The target was polyhydroxyalkanoic acid synthase from Sorangium, possibly a single domain of it.

Target sequence: MNHTVHHDLNDEEAKSAVLRAMAKYCDRYAEYAPSIFWSDERRADLALSFKGFTLSGRLELRPRAVDFAIDMPLPLRMFNRMAIAAIDAEVRRCIDDAHRDRARRRAPSAVAQEAL

Starting nanobody, numbered sequentially rather than by an antibody scheme: QVQLVETGGGLVQAGGSLRLSCAASGNISSIYIMGWFRQAPGKQRELVAAINSGGITHYADSVKGRFTISRDNTKGSVYLQMNSLKPEDTAVYYCAAKLRRSVGYDYDYWGRGTQVTVSS

Computed backbone of the complex, before any changes:
Amino acid sequence: MNHTVHHDLNDEEAKSAVLRAMAKYCDRYAEYAPSIFWSDERRADLALSFKGFTLSGRLELRPRAVDFAIDMPLPLRMFNRMAIAAIDAEVRRCIDDAHRDRARRRAPSAVAQEAL
Amino acid sequence: QVQLVETGGGLVQAGGSLRLSCAASGNISSIYIMGWFRQAPGKQRELVAAINSGGITHYADSVKGRFTISRDNTKGSVYLQMNSLKPEDTAVYYCAAKLRRSVGYDYDYWGRGTQVTVSS
């Protein structure tokens, strides 16, 4: 099952948002031993173990988009939509946080002025 | 703290084989993924192979079918069996470890590397 999240962040902002979302997922689902195998800075293969099954997926960072692909074994296929929805929600939340952080970085440096 | 030590590098003729070993010591209970990276002169470091604590493996396309990563869970050791070596495989090979909940492309701990040279 394939899914795409669109955004208007630049490449570095989008990468940071996705890494933040993936970290939250790895923490929340630590008991399933999630693993992320980056082949380069833009593409990763994902895996976790659930009840003896290996659940796998792929992630790709593209300009203005993040692509996901999830491959569930047949007995677990009914959870595809739930898994995609959870990933989508977390990625969008982290994208929204990145937008707020960008707005703060563009403000004049009040911290540097206070240090003077 | 995790320390990683690579062994098994060297000079080999094209078509030959080498087996790299990586010994991990220190707080190794936190490691989720161990992997091998390589860097040839003038090129970026690239992932060669990785293995997680559950035995799931991943390979770069350029080494699939020729290299095999394995892990000895009792020793905390990771191995890279390299068969059908080509001159293009010449590089410094690094062992790397990724801690639980580390999700980026960067690994948290790195060995000093071992040279693999494949002569034609």

Every structure described here was predicted, and every binding outcome was inferred from those structures rather than measured.

## Candidate 1: H58->W

In the binder's CDR2, H58 lay against target F37 and D45 and hydrogen-bonded to D45. Predicted binding after H58->W was stronger. The tryptophan preserved these interactions and also reached target S39, suggesting that its larger ring covered more of the strand surface while still offering a hydrogen-bond donor. This candidate became the parent sequence, the running best on which further substitutions were made.

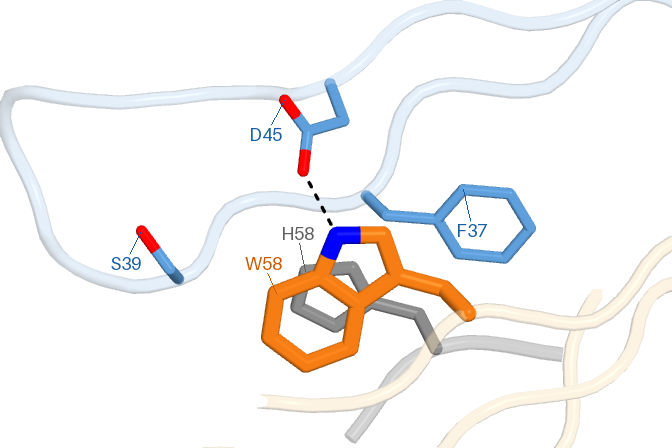
H58->W beside target F37, S39 and D45, with the old side chain in gray, the new one in orange and target residues in blue. Only one of the repeated predictions is pictured each time, with dashes for its possible hydrogen bonds; the text goes by what most predictions agree on, which may be fewer bonds.

## Candidate 2: I56->R

Binder I56, also in CDR2, touched target F37, A47, L48 and S49. With I56->R in place, modelled binding stayed about level. Arginine retained F37 and A47 and hydrogen-bonded to target S35 and S49, while binder N52 exchanged its bonds to target A33 and S35 for contact with F37. The gains and losses may have cancelled, and the parent sequence was kept.

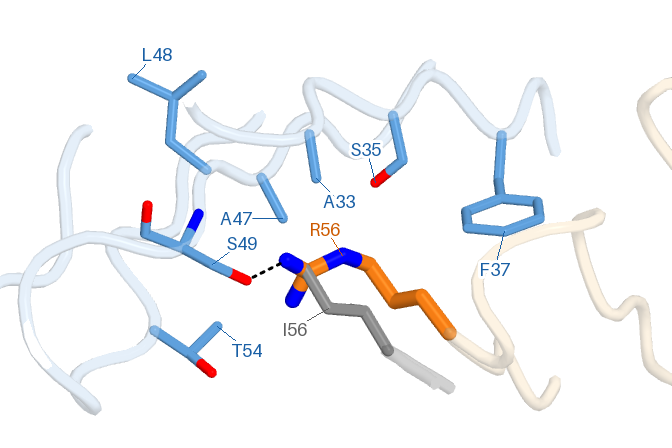
I56->R among target A33, S35, F37, A47, L48, S49 and T54.

## Candidate 3: N52->M

The binder's N52, in CDR2, hydrogen-bonded to target S35 and the backbone of A33. Engineering in N52->M made the nanobody a looser predicted partner. Methionine gave up those bonds and settled against target F37, which gained contact with binder L47 but lost it with I33 and I56. A longer, nonpolar side chain probably suited this polar site poorly and disturbed its neighbours. It was not retained.

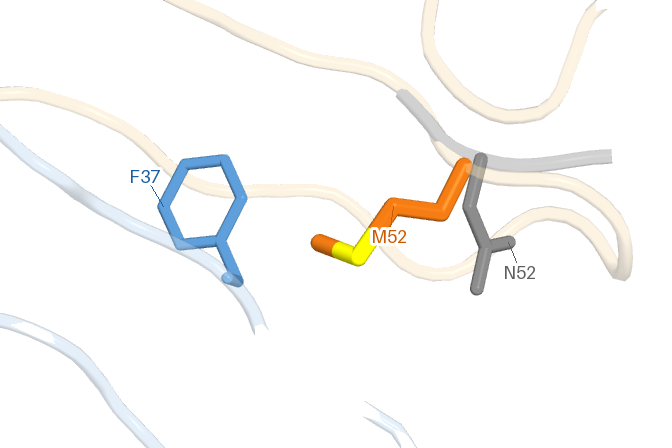
N52->M near target F37, with the old binder laid onto the new pose.

## Candidate 4: W58->V

Binder W58 spanned target F37, S39 and D45. Introducing W58->V brought a decline in computed binding. Valine still touched F37 and D45, but the S39 contact and the hydrogen bond to D45 disappeared. Hydrophobic character alone apparently could not replace the reach and polar NH of the indole ring, so tryptophan stayed.

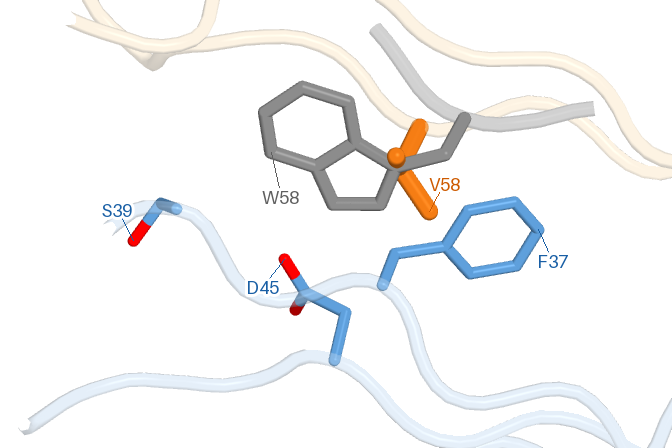
W58->V with target F37, S39 and D45.

## Candidate 5: I56->D

Binder I56 offered a nonpolar surface to target F37, A47, L48 and S49. Binding after I56->D was predicted to be weaker. Aspartate found no stable partner, and binder N52 lost its hydrogen bonds. Because arginine at position 56 had disrupted those same bonds without penalty, the likelier cause was a short, charged side chain unable to cover this largely hydrophobic patch. The parent sequence was unchanged.

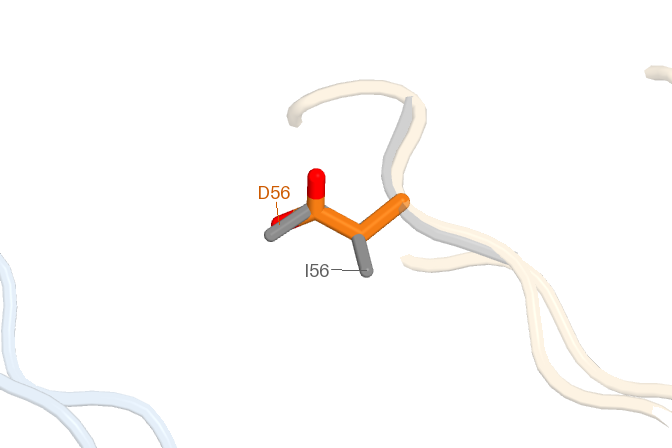
I56->D, with the old binder laid onto the new pose and no target residue near enough to be drawn.

## Candidate 6: N52->E, V103->I and Y105->D

Binder N52 bonded to target A33 and S35. In CDR3, V103 touched target L19, M22, A23 and I36 and formed a backbone hydrogen bond to W38, while Y105 lay along target W38, D40 and E41. With N52->E, V103->I and Y105->D in place, predicted binding fell sharply.

E52 kept only the S35 bond, and I103 lost M22. D105 retained W38 and formed a salt bridge with target K15, but left D40 and E41. Repulsion from those acidic residues was plausible, although no single substitution could be blamed. None was carried forward.

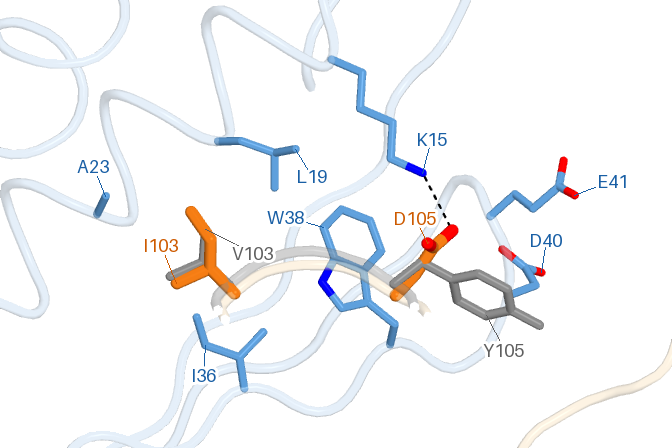
V103->I and Y105->D with target K15, L19, A23, I36, W38, D40 and E41.

## Candidate 7: R101->H

R101, in the binder's CDR3, formed a salt bridge with D27 on a target helix. Once R101->H was built in, the nanobody was predicted to be an essentially unchanged partner. Histidine made no lasting contact, implying that the bridge contributed little net benefit, as is common when charges are also well solvated by water. The parent sequence kept its arginine.

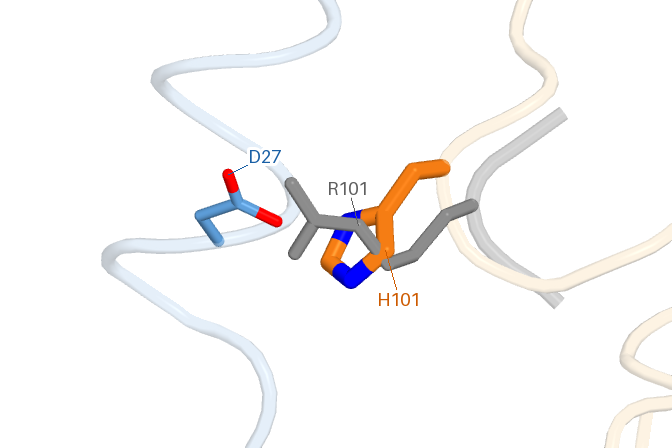
R101->H beside target D27.

## Candidate 8: Y105->R

Binder Y105 rested on target W38, D40 and E41. Introducing Y105->R gave an improvement in modelled binding. Arginine maintained those contacts and added a salt bridge with E41, although binder I56 drew away from target F37. Its long side chain probably stood in for the ring against W38 while its positive tip complemented the acidic patch. This candidate became the parent sequence, now carrying W58 and R105.

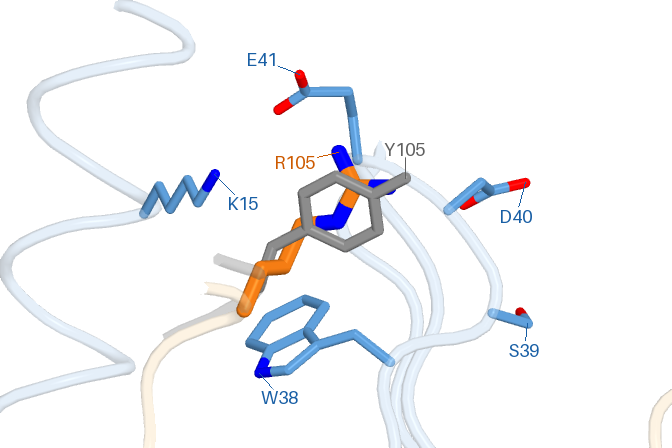
Y105->R with target K15, W38, S39, D40 and E41.

## Candidate 9: R105->F

Binder R105 touched target W38 and D40 and paired with E41. Computed binding after R105->F was weaker. Phenylalanine covered the same residues but could not form the salt bridge. Together with the tyrosine comparison, this suggested that positive charge was worth more here than an aromatic ring, and R105 was retained.

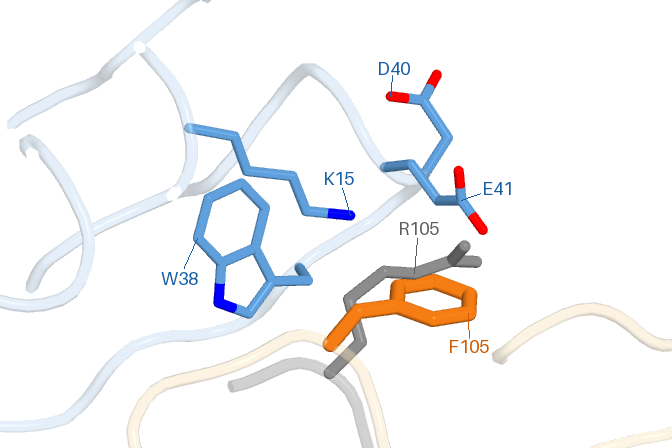
R105->F with target K15, W38, D40 and E41.

## Candidate 10: Y32->D, R101->L and R105->D

In CDR1, binder Y32 touched target P34 and S35 and bonded to the P34 backbone. In this parent's model, binder R101 met target C26, A30 and P34, bonding to the C26 backbone, and R105 engaged target W38, D40 and E41. With Y32->D, R101->L and R105->D in place, predicted binding fell.

D32 bonded to S35 but lost P34, L101 had no consistent contact, and D105 again left D40 and E41 for target K15. Charge reversal at position 105 may have contributed, but its effect was not isolated. The combination was set aside.

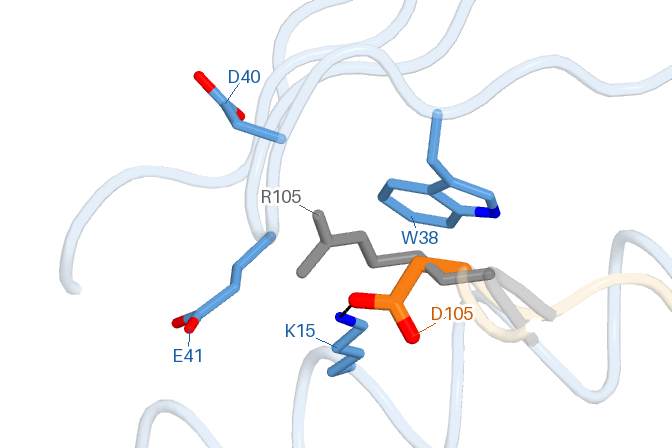
R105->D with target K15, W38, D40 and E41.

## Candidate 11: I56->G, V103->I and R105->E

Binder I56 contacted target A47 and L48, V103 sat among target L19, M22, A23 and I36, and R105 paired with target E41. Engineering in I56->G, V103->I and R105->E produced a far looser predicted partner. The complex could not be modelled reliably, so contacts could not explain the result. Lost hydrophobic surface, crowding and charge repulsion were all possible, and the parent sequence stood.

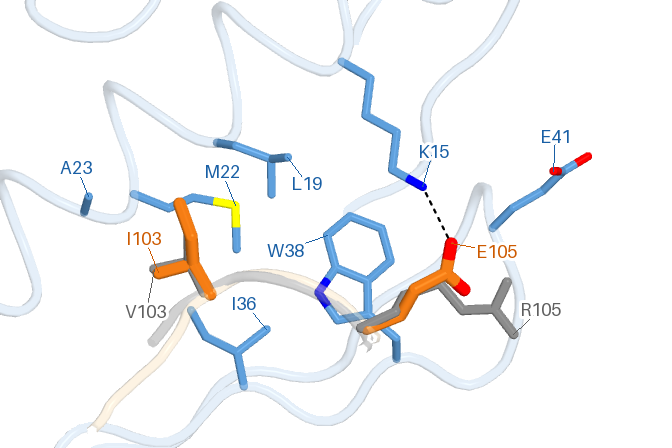
V103->I and R105->E with target K15, L19, M22, A23, I36, W38 and E41.

## Candidate 12: W58->V

Binder W58 still covered target F37, S39 and D45, now in a parent sequence containing R105. Introducing W58->V here led to a large decline in expected binding. Valine reached only F37, losing both S39 and D45. The result again suggested a need for reach and hydrogen bonding, and complete separation from D45 may have explained why the penalty exceeded that in candidate 4. W58 was kept.

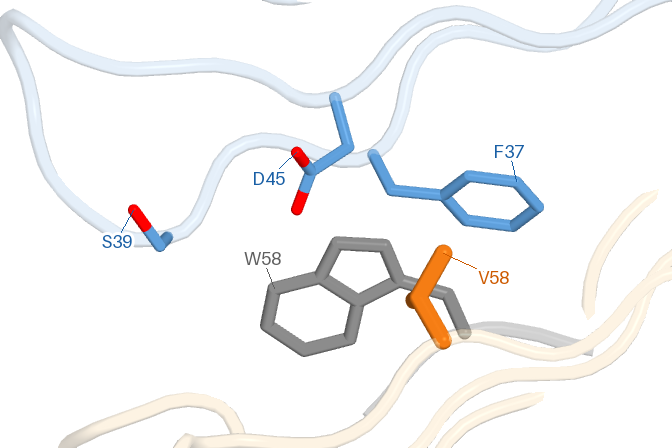
W58->V alongside target F37, S39 and D45.

## Candidate 13: I33->W

I33, in the binder's CDR1, leaned against target F37. Predicted binding after I33->W was much weaker. No dependable arrangement of the complex emerged, leaving the new contacts unknown. One possibility was that tryptophan was too bulky for the space around F37, which other binder side chains shared. The substitution was dropped.

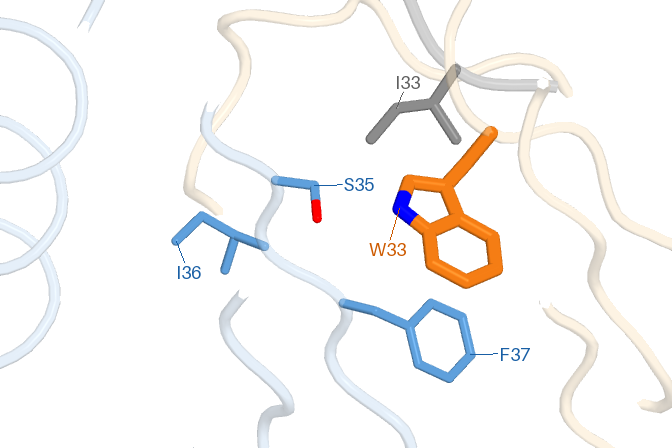
I33->W with target S35, I36 and F37.

## Candidate 14: W58->I

Binder W58 lay over target F37 and S39 and hydrogen-bonded to D45. With W58->I in place, computed binding fell steeply. Isoleucine touched only F37, as valine had in the same parent sequence. Its additional carbon seemingly did little to replace a broad ring bearing a hydrogen-bond donor, and tryptophan again remained.

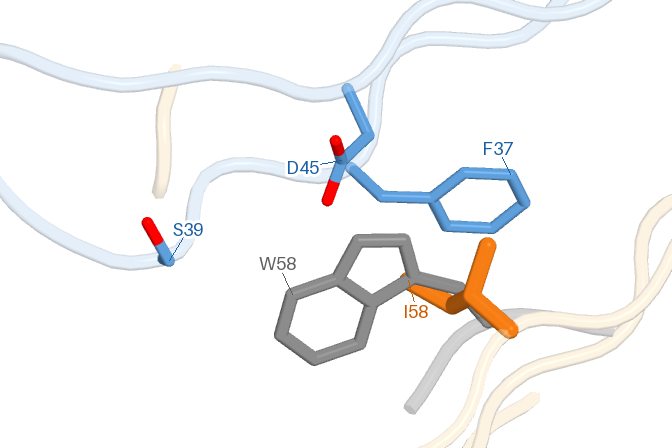
W58->I with target F37, S39 and D45.

## Candidate 15: N52->W, G104->R and R105->A

Binder N52 bonded to target A33 and S35, G104 in CDR3 grazed target L19 and W38, and R105 met target W38, D40 and E41. When N52->W, G104->R and R105->A were built in, the nanobody became a much looser partner in the prediction. Its placement was too uncertain to assign contacts. Added bulk at positions 52 and 104 or removal of the salt bridge could each have mattered, and none of the substitutions was adopted.

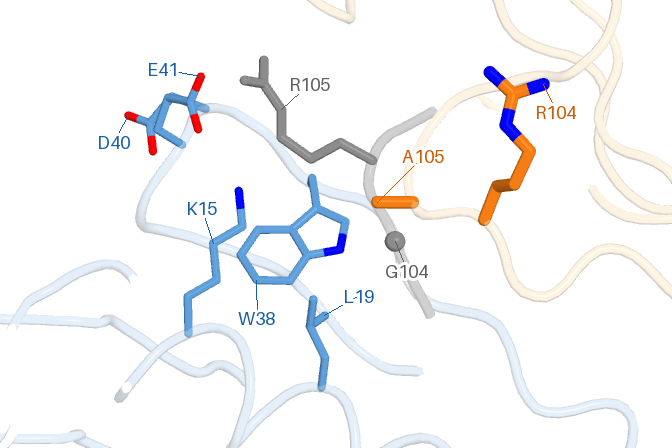
R105->A and G104->R near target K15, L19, W38, D40 and E41, with the variant laid onto the earlier design's pose.

## Candidate 16: I33->G

Binder I33 supplied a branched, nonpolar contact to target F37. Introducing I33->G resulted in a large decline in predicted binding. Glycine made no persistent contact and may also have loosened CDR1. Considered alongside the tryptophan result, this pointed to a site requiring a side chain of intermediate size. The parent sequence retained I33.

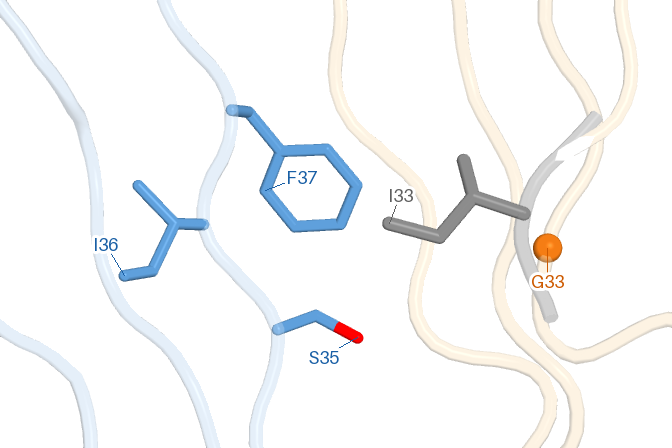
I33->G with target S35, I36 and F37.

## Candidate 17: Y32->N, S53->P and G104->T

Binder Y32 touched target P34 and S35 and bonded to the P34 backbone. Binder S53, in CDR2, had no regular partner, and G104 only brushed target L19 and W38. Modelled binding after Y32->N, S53->P and G104->T was stronger.

N32 hydrogen-bonded to target S35 and the backbones of A33 and P34, P53 lightly met S35, and T104 settled against L19. Elsewhere, binder I33 gained target S35, framework L47 gained target F37, I56 moved from target A47 and L48 to T54, and N52 lost its bond to target A33. The small amide may have suited the target loop's backbone, proline may have stiffened CDR2, and threonine may have filled space beside the helix, but their contributions could not be separated. All three entered the parent sequence.

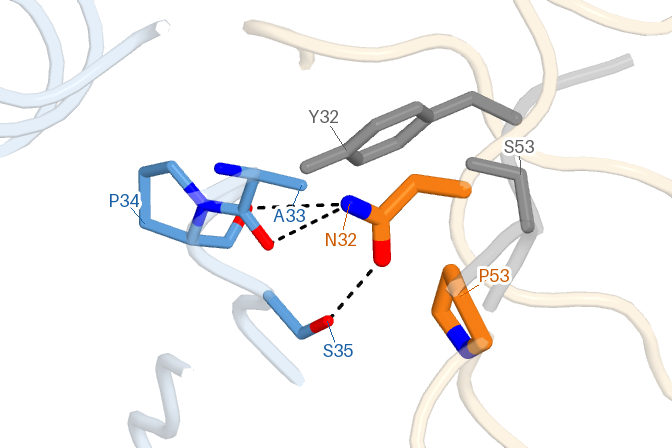
Y32->N and S53->P with target A33, P34 and S35.

## Candidate 18: R100->T

R100, in the binder's CDR3, made only glancing contact with target A30 and A33. With R100->T in place, predicted binding fell. Threonine had no sustained contact, but so small a change at the interface did not readily explain the outcome. An effect on loop shape or longer-range electrostatics was conceivable. R100 was kept.

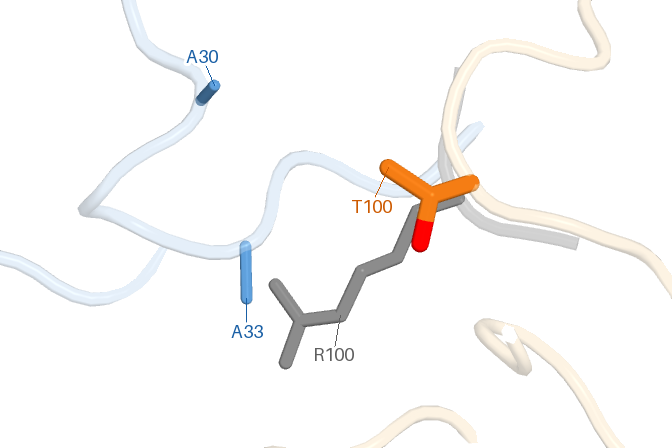
R100->T near target A30 and A33.

## The final design and the target's preferences

The best design was candidate 17, which carried Y32->N, S53->P, H58->W, G104->T and Y105->R. It had a confidently modelled interface and was predicted to bind far better than the starting nanobody.

Final sequence: QVQLVETGGGLVQAGGSLRLSCAASGNISSINIMGWFRQAPGKQRELVAAINPGGITWYADSVKGRFTISRDNTKGSVYLQMNSLKPEDTAVYYCAAKLRRSVTRDYDYWGRGTQVTVSS

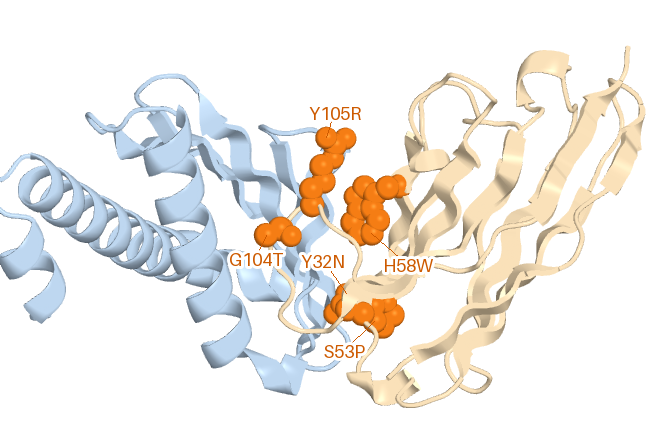
The whole final complex, with the target in pale blue, the binder in pale orange and side chains that differ from the start as orange spheres.

The predictions favored a binder that surrounded target F37 with nonpolar surface, supplied by I33, L47, A50 and W58. The clearest preferences were for a medium-sized hydrophobic residue at position 33 and a large aromatic able to hydrogen-bond to target D45 at position 58. At position 105 they favored a long, positive side chain that could lie against target W38 and pair with E41.

Small polar residues at binder positions 32 and 52 suited the target segment from A33 to S35, while V103 and T104 met the target helix around L19 and V103 made a backbone bond to target W38. Positions 32, 53, 103 and 104, however, were never varied alone. Position 56 tolerated arginine, and the salt bridge from position 101 appeared dispensable, whereas arginine was preferred to threonine at position 100.

The predictions argued against glycine or tryptophan at binder position 33, methionine at 52, aspartate at 56, and valine or isoleucine at 58. They also disfavored giving up the positive charge at 105, where every candidate with an acidic residue fared worse, though always in combination with other substitutions.